The target is a lipoprotein, with this sequence: MKHRYAMLLVLLLMTGCATSPQAPEPRELAMAAPPEQTLREVVGLLMEEGYVIRRADADQGRVEAVLARWPGYRVEVMVTPEGQGSRTSLTATRSGRPLPPHTLDPLLAELQRRVGLAPR

The starting design is a 68-residue minibinder, with this sequence: DYSFEDLNVELVKALKKGEDKKIKFYLKKIKKLLSEKEIKEFKKAMKLFIKSNPSMQEKEKILKKVLQ

Backbone model:
Amino acid sequence: MKHRYAMLLVLLLMTGCATSPQAPEPRELAMAAPPEQTLREVVGLLMEEGYVIRRADADQGRVEAVLARWPGYRVEVMVTPEGQGSRTSLTATRSGRPLPPHTLDPLLAELQRRVGLAPR
Amino acid sequence: DYSFEDLNVELVKALKKGEDKKIKFYLKKIKKLLSEKEIKEFKKAMKLFIKSNPSMQEKEKILKKVLQ
Repeated sequence: MKHRYAMLLVLLLMTGCATSPQAPEPRELAMAAPPEQTLREVVGLLMEEGYVIRRADADQGRVEAVLARWPGYRVEVMVTPEGQGSRTSLTATRSGRPLPPHTLDPLLAELQRRVGLAPR
Repeated sequence: DYSFEDLNVELVKALKKGEDKKIKFYLKKIKKLLSEKEIKEFKKAMKLFIKSNPSMQEKEKILKKVLQ
């Protein structure tokens, strides 16, 4: 029993990982603030919203966070230089699967209020 | 028993309210739950969080004292 069902379970997990439909399409926003300031605001907002930061790499502009309450969203944010400001890219999953589009738009709207949108 | 996630949420609340005894209490409990590698990542995140709000800058010394 264990070996037969364990093999089937492993195959299903590997197949699921190998056949994951689509990587979540990132939500991208151009920000008026420079990358360092934008990164600080991203971390600040995530923690205020109940996320736990799993990784914060200021040199790469990368943050990984997990929501501490149900439904347990996992979020990856990349902040890169763009002109005088920065570009923020956010992807999110739940249990390894992409979220519906716009699920985290309220979070992005609050980030926009804090750092401002770049002109255009 | 408190999870790291619950302690983190409570720590953030205490930082926003400036409640030094609670900040110290939650930091000590978090330190006991985390490995050395995890503490390094937690320190990076907390430094960024504190920098995002100037009113919290004086709390950085509590962070440094409790976490090493």

The site on the target joins a helix, running through Glu36 to Glu49, with a strand from Tyr51 to Asp57 and nearby loops. Its nonpolar residues, among them Val43, Met47, Val52 and Ile53, lie alongside charged ones such as Arg40 and Arg54. The binder meets this surface mainly with its first and third helices. Every structure and every effect on binding described here is a computed prediction, and none has been measured. Each trial makes one swap in the current lead, which at first is the starting design.

The first trial, Phe49Gln, brings a large predicted loss. Phe49, on the binder's third helix, lies against Gly44 and Met47 of the target, whereas the glutamine variant has no reliable bound arrangement. A glycine leaves a shallow hollow on a helix surface, and a flat aromatic ring probably covers it better than a polar amide can.

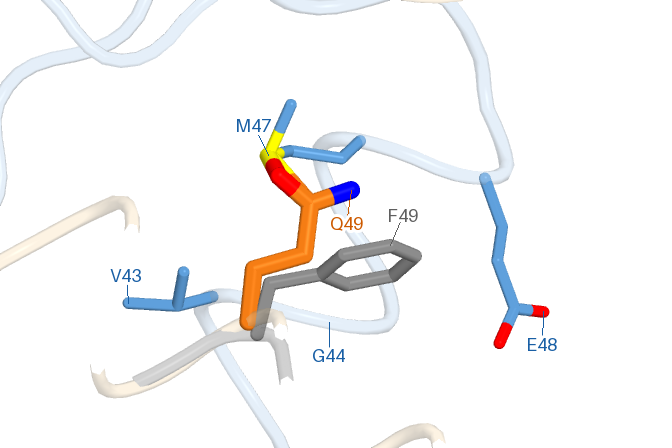
Phe49Gln, with the old side chain in gray, the new one in orange, and target residues Val43, Gly44, Met47 and Glu48 in blue. Only one of the repeated predictions is pictured each time, with dashes for its possible hydrogen bonds; the description keeps to bonds found in a majority of the models.

Phe49Glu also ranks far lower than the current lead. The ring that covers target Gly44 and Met47 is again gone, and the binder cannot be placed with confidence. With both a neutral and a charged polar replacement faring badly, the likely common cause is the loss of nonpolar packing.

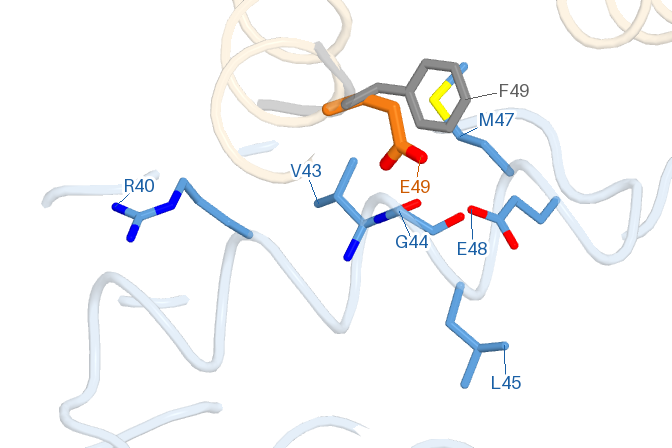
Phe49Glu laid onto the earlier pose, near target Val43, Gly44, Met47 and Glu48.

With Glu41Lys, predicted affinity falls steeply. Glu41, on the binder's third helix, only grazes target Arg54, Arg55 and Ala56, yet the lysine variant finds no dependable position. Charges act beyond touching distance, so putting a positive group beside two arginines may turn attraction into repulsion.

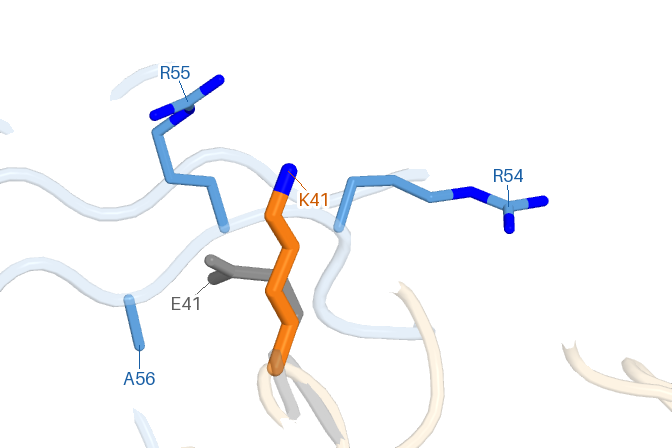
Glu41Lys laid onto the earlier pose, beside target Arg54, Arg55 and Ala56.

Leu48Phe underperforms in silico by a wide margin. The binder's Leu48, also on the third helix, rests on target Val43, and with phenylalanine there the docking becomes uncertain. Both side chains are hydrophobic, which suggests that the size or rigid shape of the ring is the difficulty.

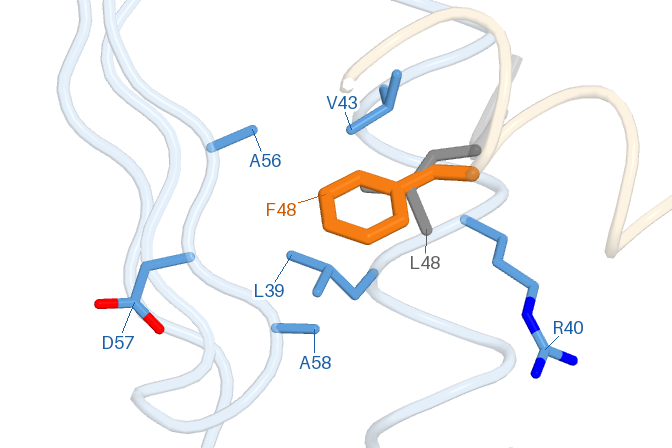
Leu48Phe among target Leu39, Arg40, Val43 and Ala58.

Glu5Trp, on the binder's first helix, ranks lower. The glutamate touches target Val52 and Ala68 and forms a salt bridge with Arg54. Tryptophan instead hydrogen-bonds to the backbone of target Glu49 and lies against Gly50, Ala68 and Arg69, while binder Leu48 loses its contact with target Val43. The new contacts apparently do not repay the lost salt bridge and packing.

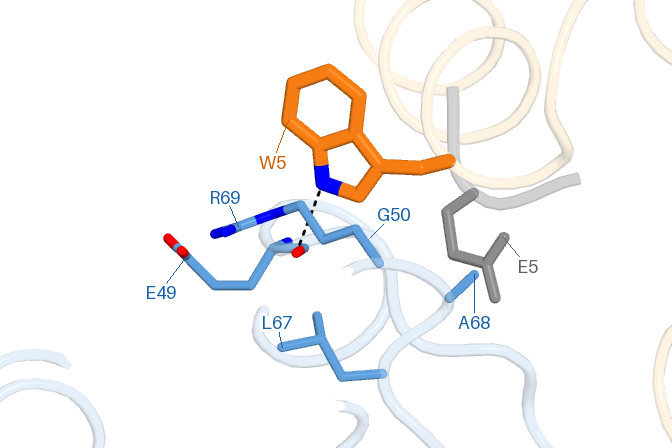
Glu5Trp, with the old binder laid onto the new pose, near target Glu49, Gly50, Ala68 and Arg69.

Glu5Ala gives a large predicted loss and leaves the binding mode unresolved. A methyl group cannot replace the salt bridge to target Arg54 and offers little surface to Val52 and Ala68, so this position seems to need a longer reach.

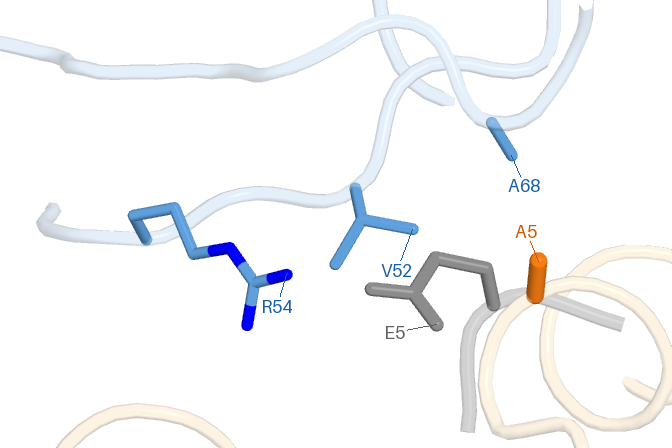
Glu5Ala laid onto the earlier pose, with target Val52, Arg54 and Ala68.

Predicted affinity falls sharply with Lys44Ala. Lys44, on the binder's third helix, makes only marginal contact with target Ala56, but the alanine variant yields no trustworthy complex. So faint a contact does not explain a loss this large.

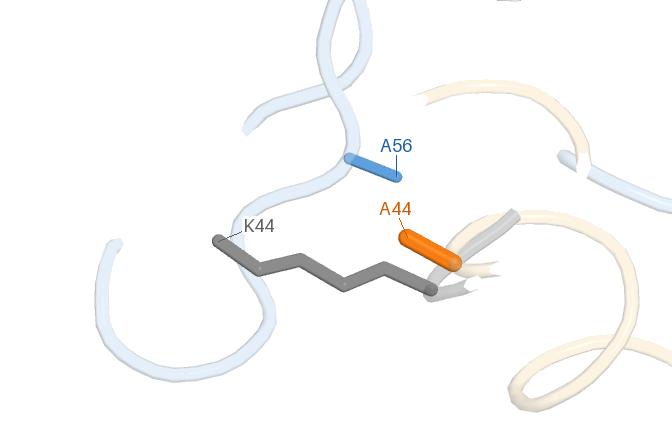
Lys44Ala beside target Ala56.

Phe4Glu underperforms the current lead in silico. Phe4, on the binder's first helix, leans on target Val52, and the variant's placement is uncertain. A carboxylate prefers water to a hydrocarbon surface and is presumably a poorer partner for the valine.

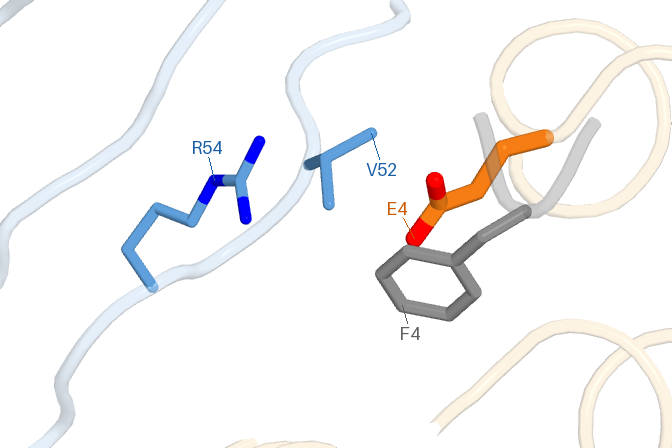
Phe4Glu with target Val52 and Arg54.

The swap Glu5Tyr produces a predicted loss. Tyrosine gives up the charge that pairs with target Arg54, and no well-defined complex shows what it might gain in return. Both aromatic replacements at this position lose less than alanine does, hinting that bulk offers partial compensation.

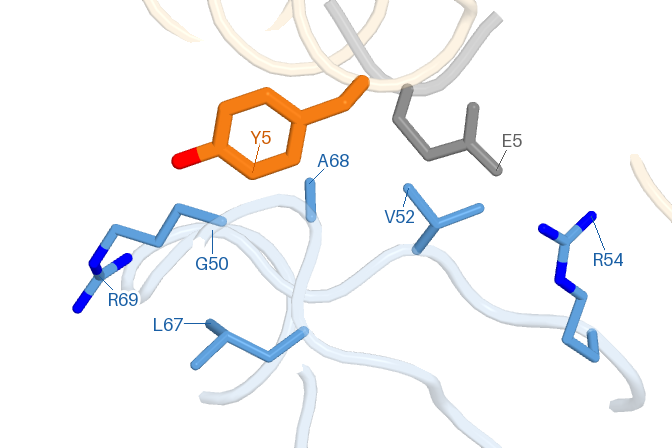
Glu5Tyr laid onto the earlier pose, near target Val52, Arg54, Ala68 and Arg69.

Leu48Lys ranks far lower. Leucine's nonpolar contact with target Val43 gives way to a binder with no settled position. Lysine has a long hydrocarbon stem, but drawing its charged tip out of water is probably costly, particularly with target Arg40 nearby.

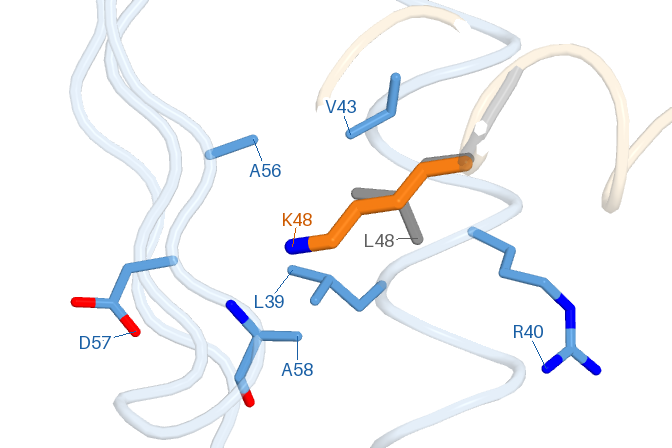
Leu48Lys laid onto the earlier pose, among target Leu39, Arg40, Val43 and Ala58.

With Leu48Ile, predicted affinity rises, and the variant becomes the current lead. Where leucine reaches only target Val43, isoleucine also meets Leu39 and Ala58. Contacts appear elsewhere too: binder Glu5 with target Gly50, binder Val9 with target Glu48, and binder Glu41 with target Arg55. Isoleucine has the same atoms as leucine but branches closer to the backbone, so the gain likely comes from shape, perhaps with a small reseating of the whole binder.

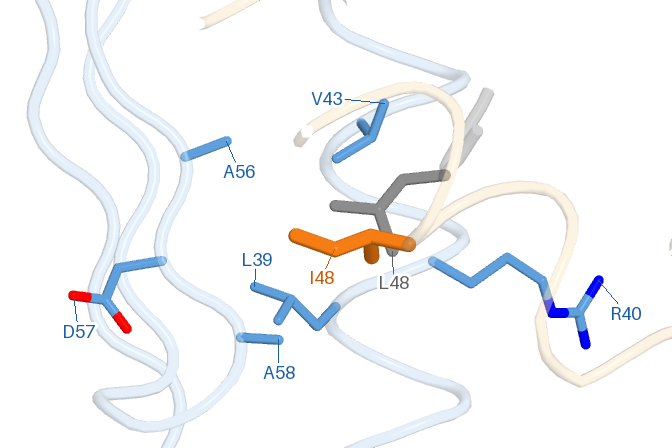
Leu48Ile with target Leu39, Arg40, Val43 and Ala58.

Ile48Thr, made in this new lead, brings a heavy predicted loss, and the model no longer docks the binder convincingly. Threonine keeps the early branch but is shorter and carries a hydroxyl. Branching alone is evidently not enough, and the patch formed by target Leu39, Val43 and Ala58 seems to require nonpolar volume as well.

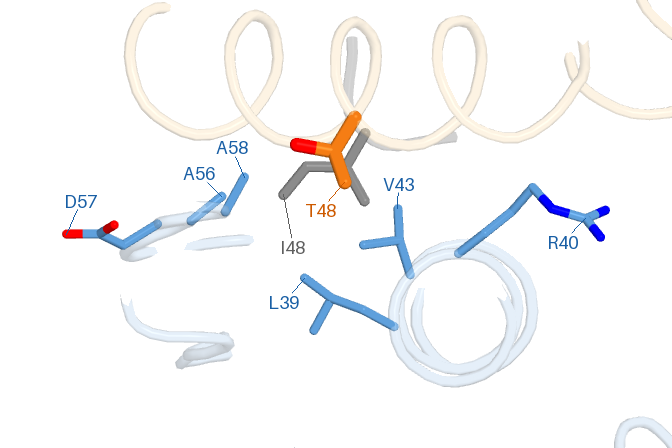
Ile48Thr laid onto the earlier pose, facing target Leu39, Val43 and Ala58.

Asn8Glu ranks far below the current lead. Asn8, on the binder's first helix, sits against target Met47 and hydrogen-bonds to its backbone, while the glutamate variant has no reliable placement. An amide can donate a hydrogen bond to a backbone carbonyl and a carboxylate cannot, which may account for the loss, along with the added length and the negative charge of nearby target Glu48.

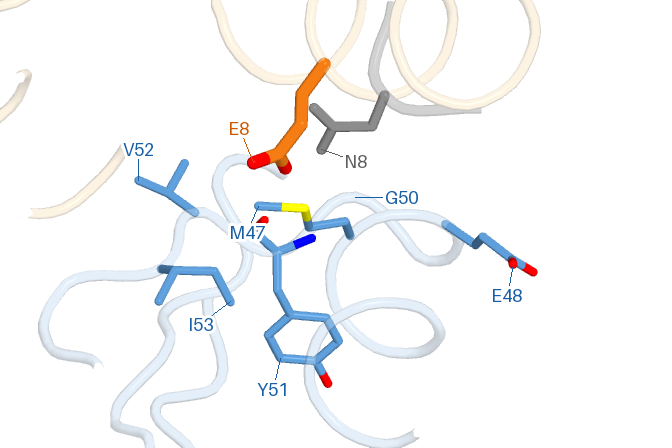
Asn8Glu near target Met47, Glu48, Tyr51 and Val52.

Glu5Gln strongly outperforms the current lead in silico and is carried forward with Ile48. In the Ile48 design, binder Glu5 lies against target Glu49 and Gly50 and no longer pairs with Arg54. Glutamine keeps that packing and adds hydrogen bonds to the backbone of target Glu48 and to Arg69. The swap barely alters size, so the benefit plausibly comes from removing a negative charge beside acidic residues and supplying a group that both donates and accepts hydrogen bonds.

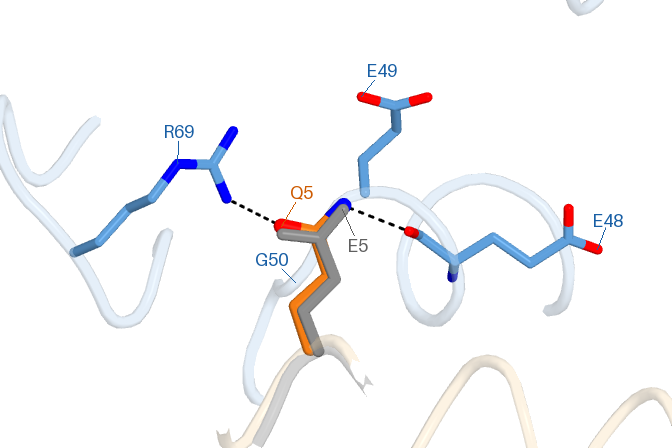
Glu5Gln with target Glu48, Glu49, Gly50 and Arg69.

Asp1Gln leaves predicted affinity essentially unchanged and is not retained. Neither side chain, at the loop that begins the binder, makes a lasting contact with the target, which is consistent with the neutral result.

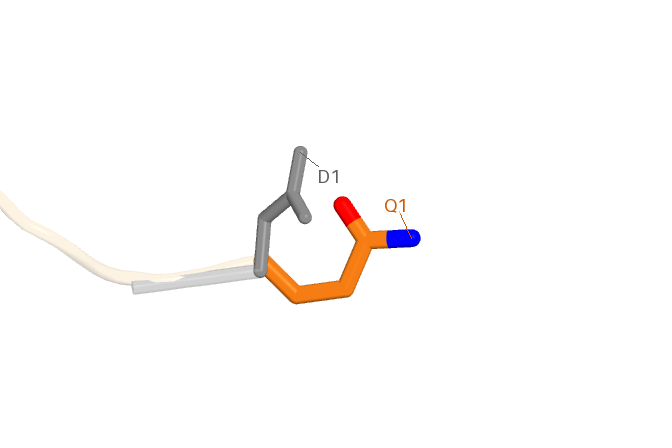
Asp1Gln, with no target residue close enough to be drawn.

At the next position in that loop, Tyr2Glu causes a large predicted loss. Neither tyrosine nor glutamate engages the target steadily. Elsewhere, binder Ala45 loses contact with target Val43, and binder Ser52 gains one with target Arg40. An indirect effect on the binder's fold or seating is possible, but the contacts leave the cause open.

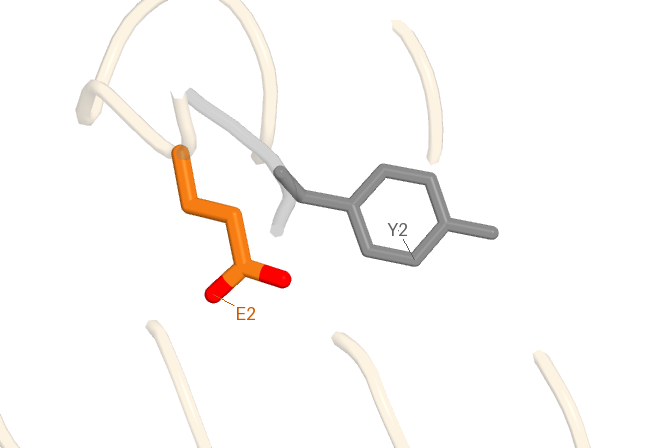
Tyr2Glu, with no target residue near enough to appear.

Predicted affinity falls a long way with Glu41Ile. In the current lead, Glu41 lies along target Arg54 and Arg55 and hydrogen-bonds to the backbone of Ala56. Isoleucine still touches both arginines and adds target Ile53, but its side chain cannot form that bond. Binder Lys44 also loses its packing and backbone hydrogen bond with target Ala56, and binder Ala45 parts from target Val43. Taken with the lysine trial at position 41, this suggests that the strand favors an acidic hydrogen-bond acceptor here.

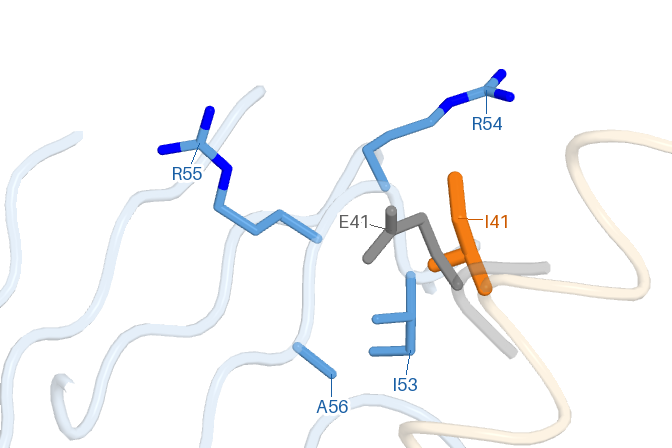
Glu41Ile along target Ile53, Arg54, Arg55 and Ala56.

Ser52Asp ranks higher and joins Ile48 and Gln5 in the current lead. Ser52, in the loop after the binder's third helix, only brushes target Glu36 and Arg40. Aspartate forms a salt bridge with that arginine, although it also comes close to the like charge of Glu36. The attraction appears to outweigh the repulsion.

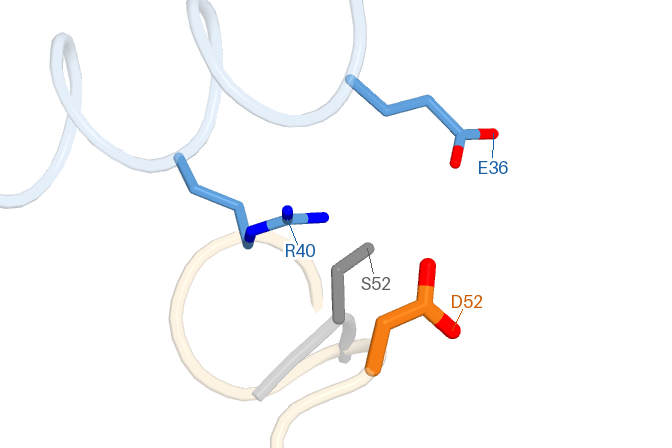
Ser52Asp beside target Glu36 and Arg40.

Gln5Asp underperforms severely in silico. The glutamine nestles against target Glu48, Glu49 and Gly50 and hydrogen-bonds to the Glu48 backbone and to Arg69, whereas the aspartate variant cannot be positioned with any assurance. Aspartate is shorter, lacks the amide donor and returns a negative charge to an acidic neighborhood, and any of these may contribute.

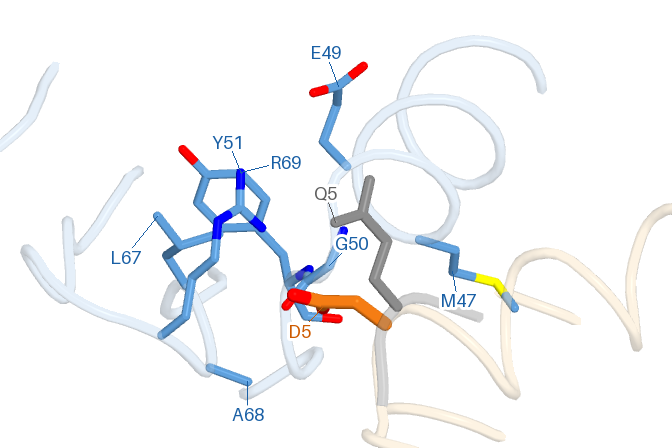
Gln5Asp laid onto the earlier pose, near target Glu49, Gly50, Ala68 and Arg69.

The best design overall combines Leu48Ile, Glu5Gln and Ser52Asp. It ranks far higher than the starting design, and its interface is predicted with confidence.

Its sequence is: DYSFQDLNVELVKALKKGEDKKIKFYLKKIKKLLSEKEIKEFKKAMKIFIKDNPSMQEKEKILKKVLQ

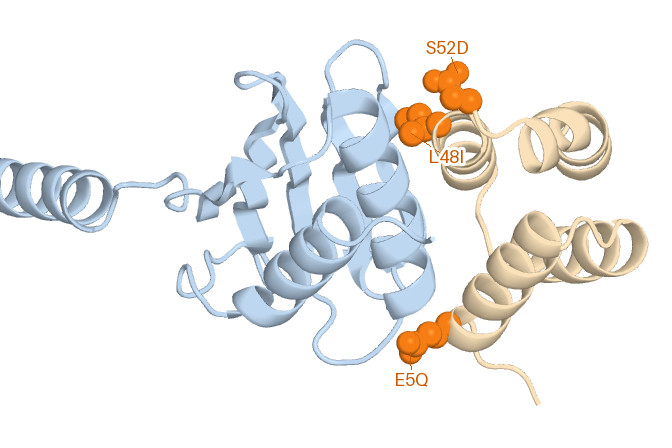
The whole final complex, with the target in pale blue, the binder in pale orange, and the side chains changed by Glu5Gln, Leu48Ile and Ser52Asp as orange spheres.

Against this target, the predictions favor a binder with closely fitted nonpolar side chains. Binder position 48 does best with isoleucine, which meets target Leu39, Arg40, Val43 and Ala58. Phenylalanine is preferred to the polar residues tried at position 49, over target Gly44, and at position 4, against target Val52. Binder Phe42, Ala45 and Met46 add packing on target Val43, Met47 and Ile53, although no trial tests them.

Around this packing, the predictions favor polar groups that reach the target's backbone or pair with its arginines. The binder's neutral amides, Gln5 and Asn8, bond to the backbone where the target helix turns into the strand. Its acidic Glu41 suits the stretch from target Arg54 to Ala56, and its Asp52 pairs with target Arg40. The changes to avoid in the binder, by the same predictions, are polar residues at 48 and 49, a bulky ring at 48, acids at 4, 5 and 8, very small or aromatic side chains at 5, and a positive or purely hydrophobic residue at 41. Binder Tyr2 and Lys44 are also best kept, since replacing either costs much more in silico than its direct contacts would suggest.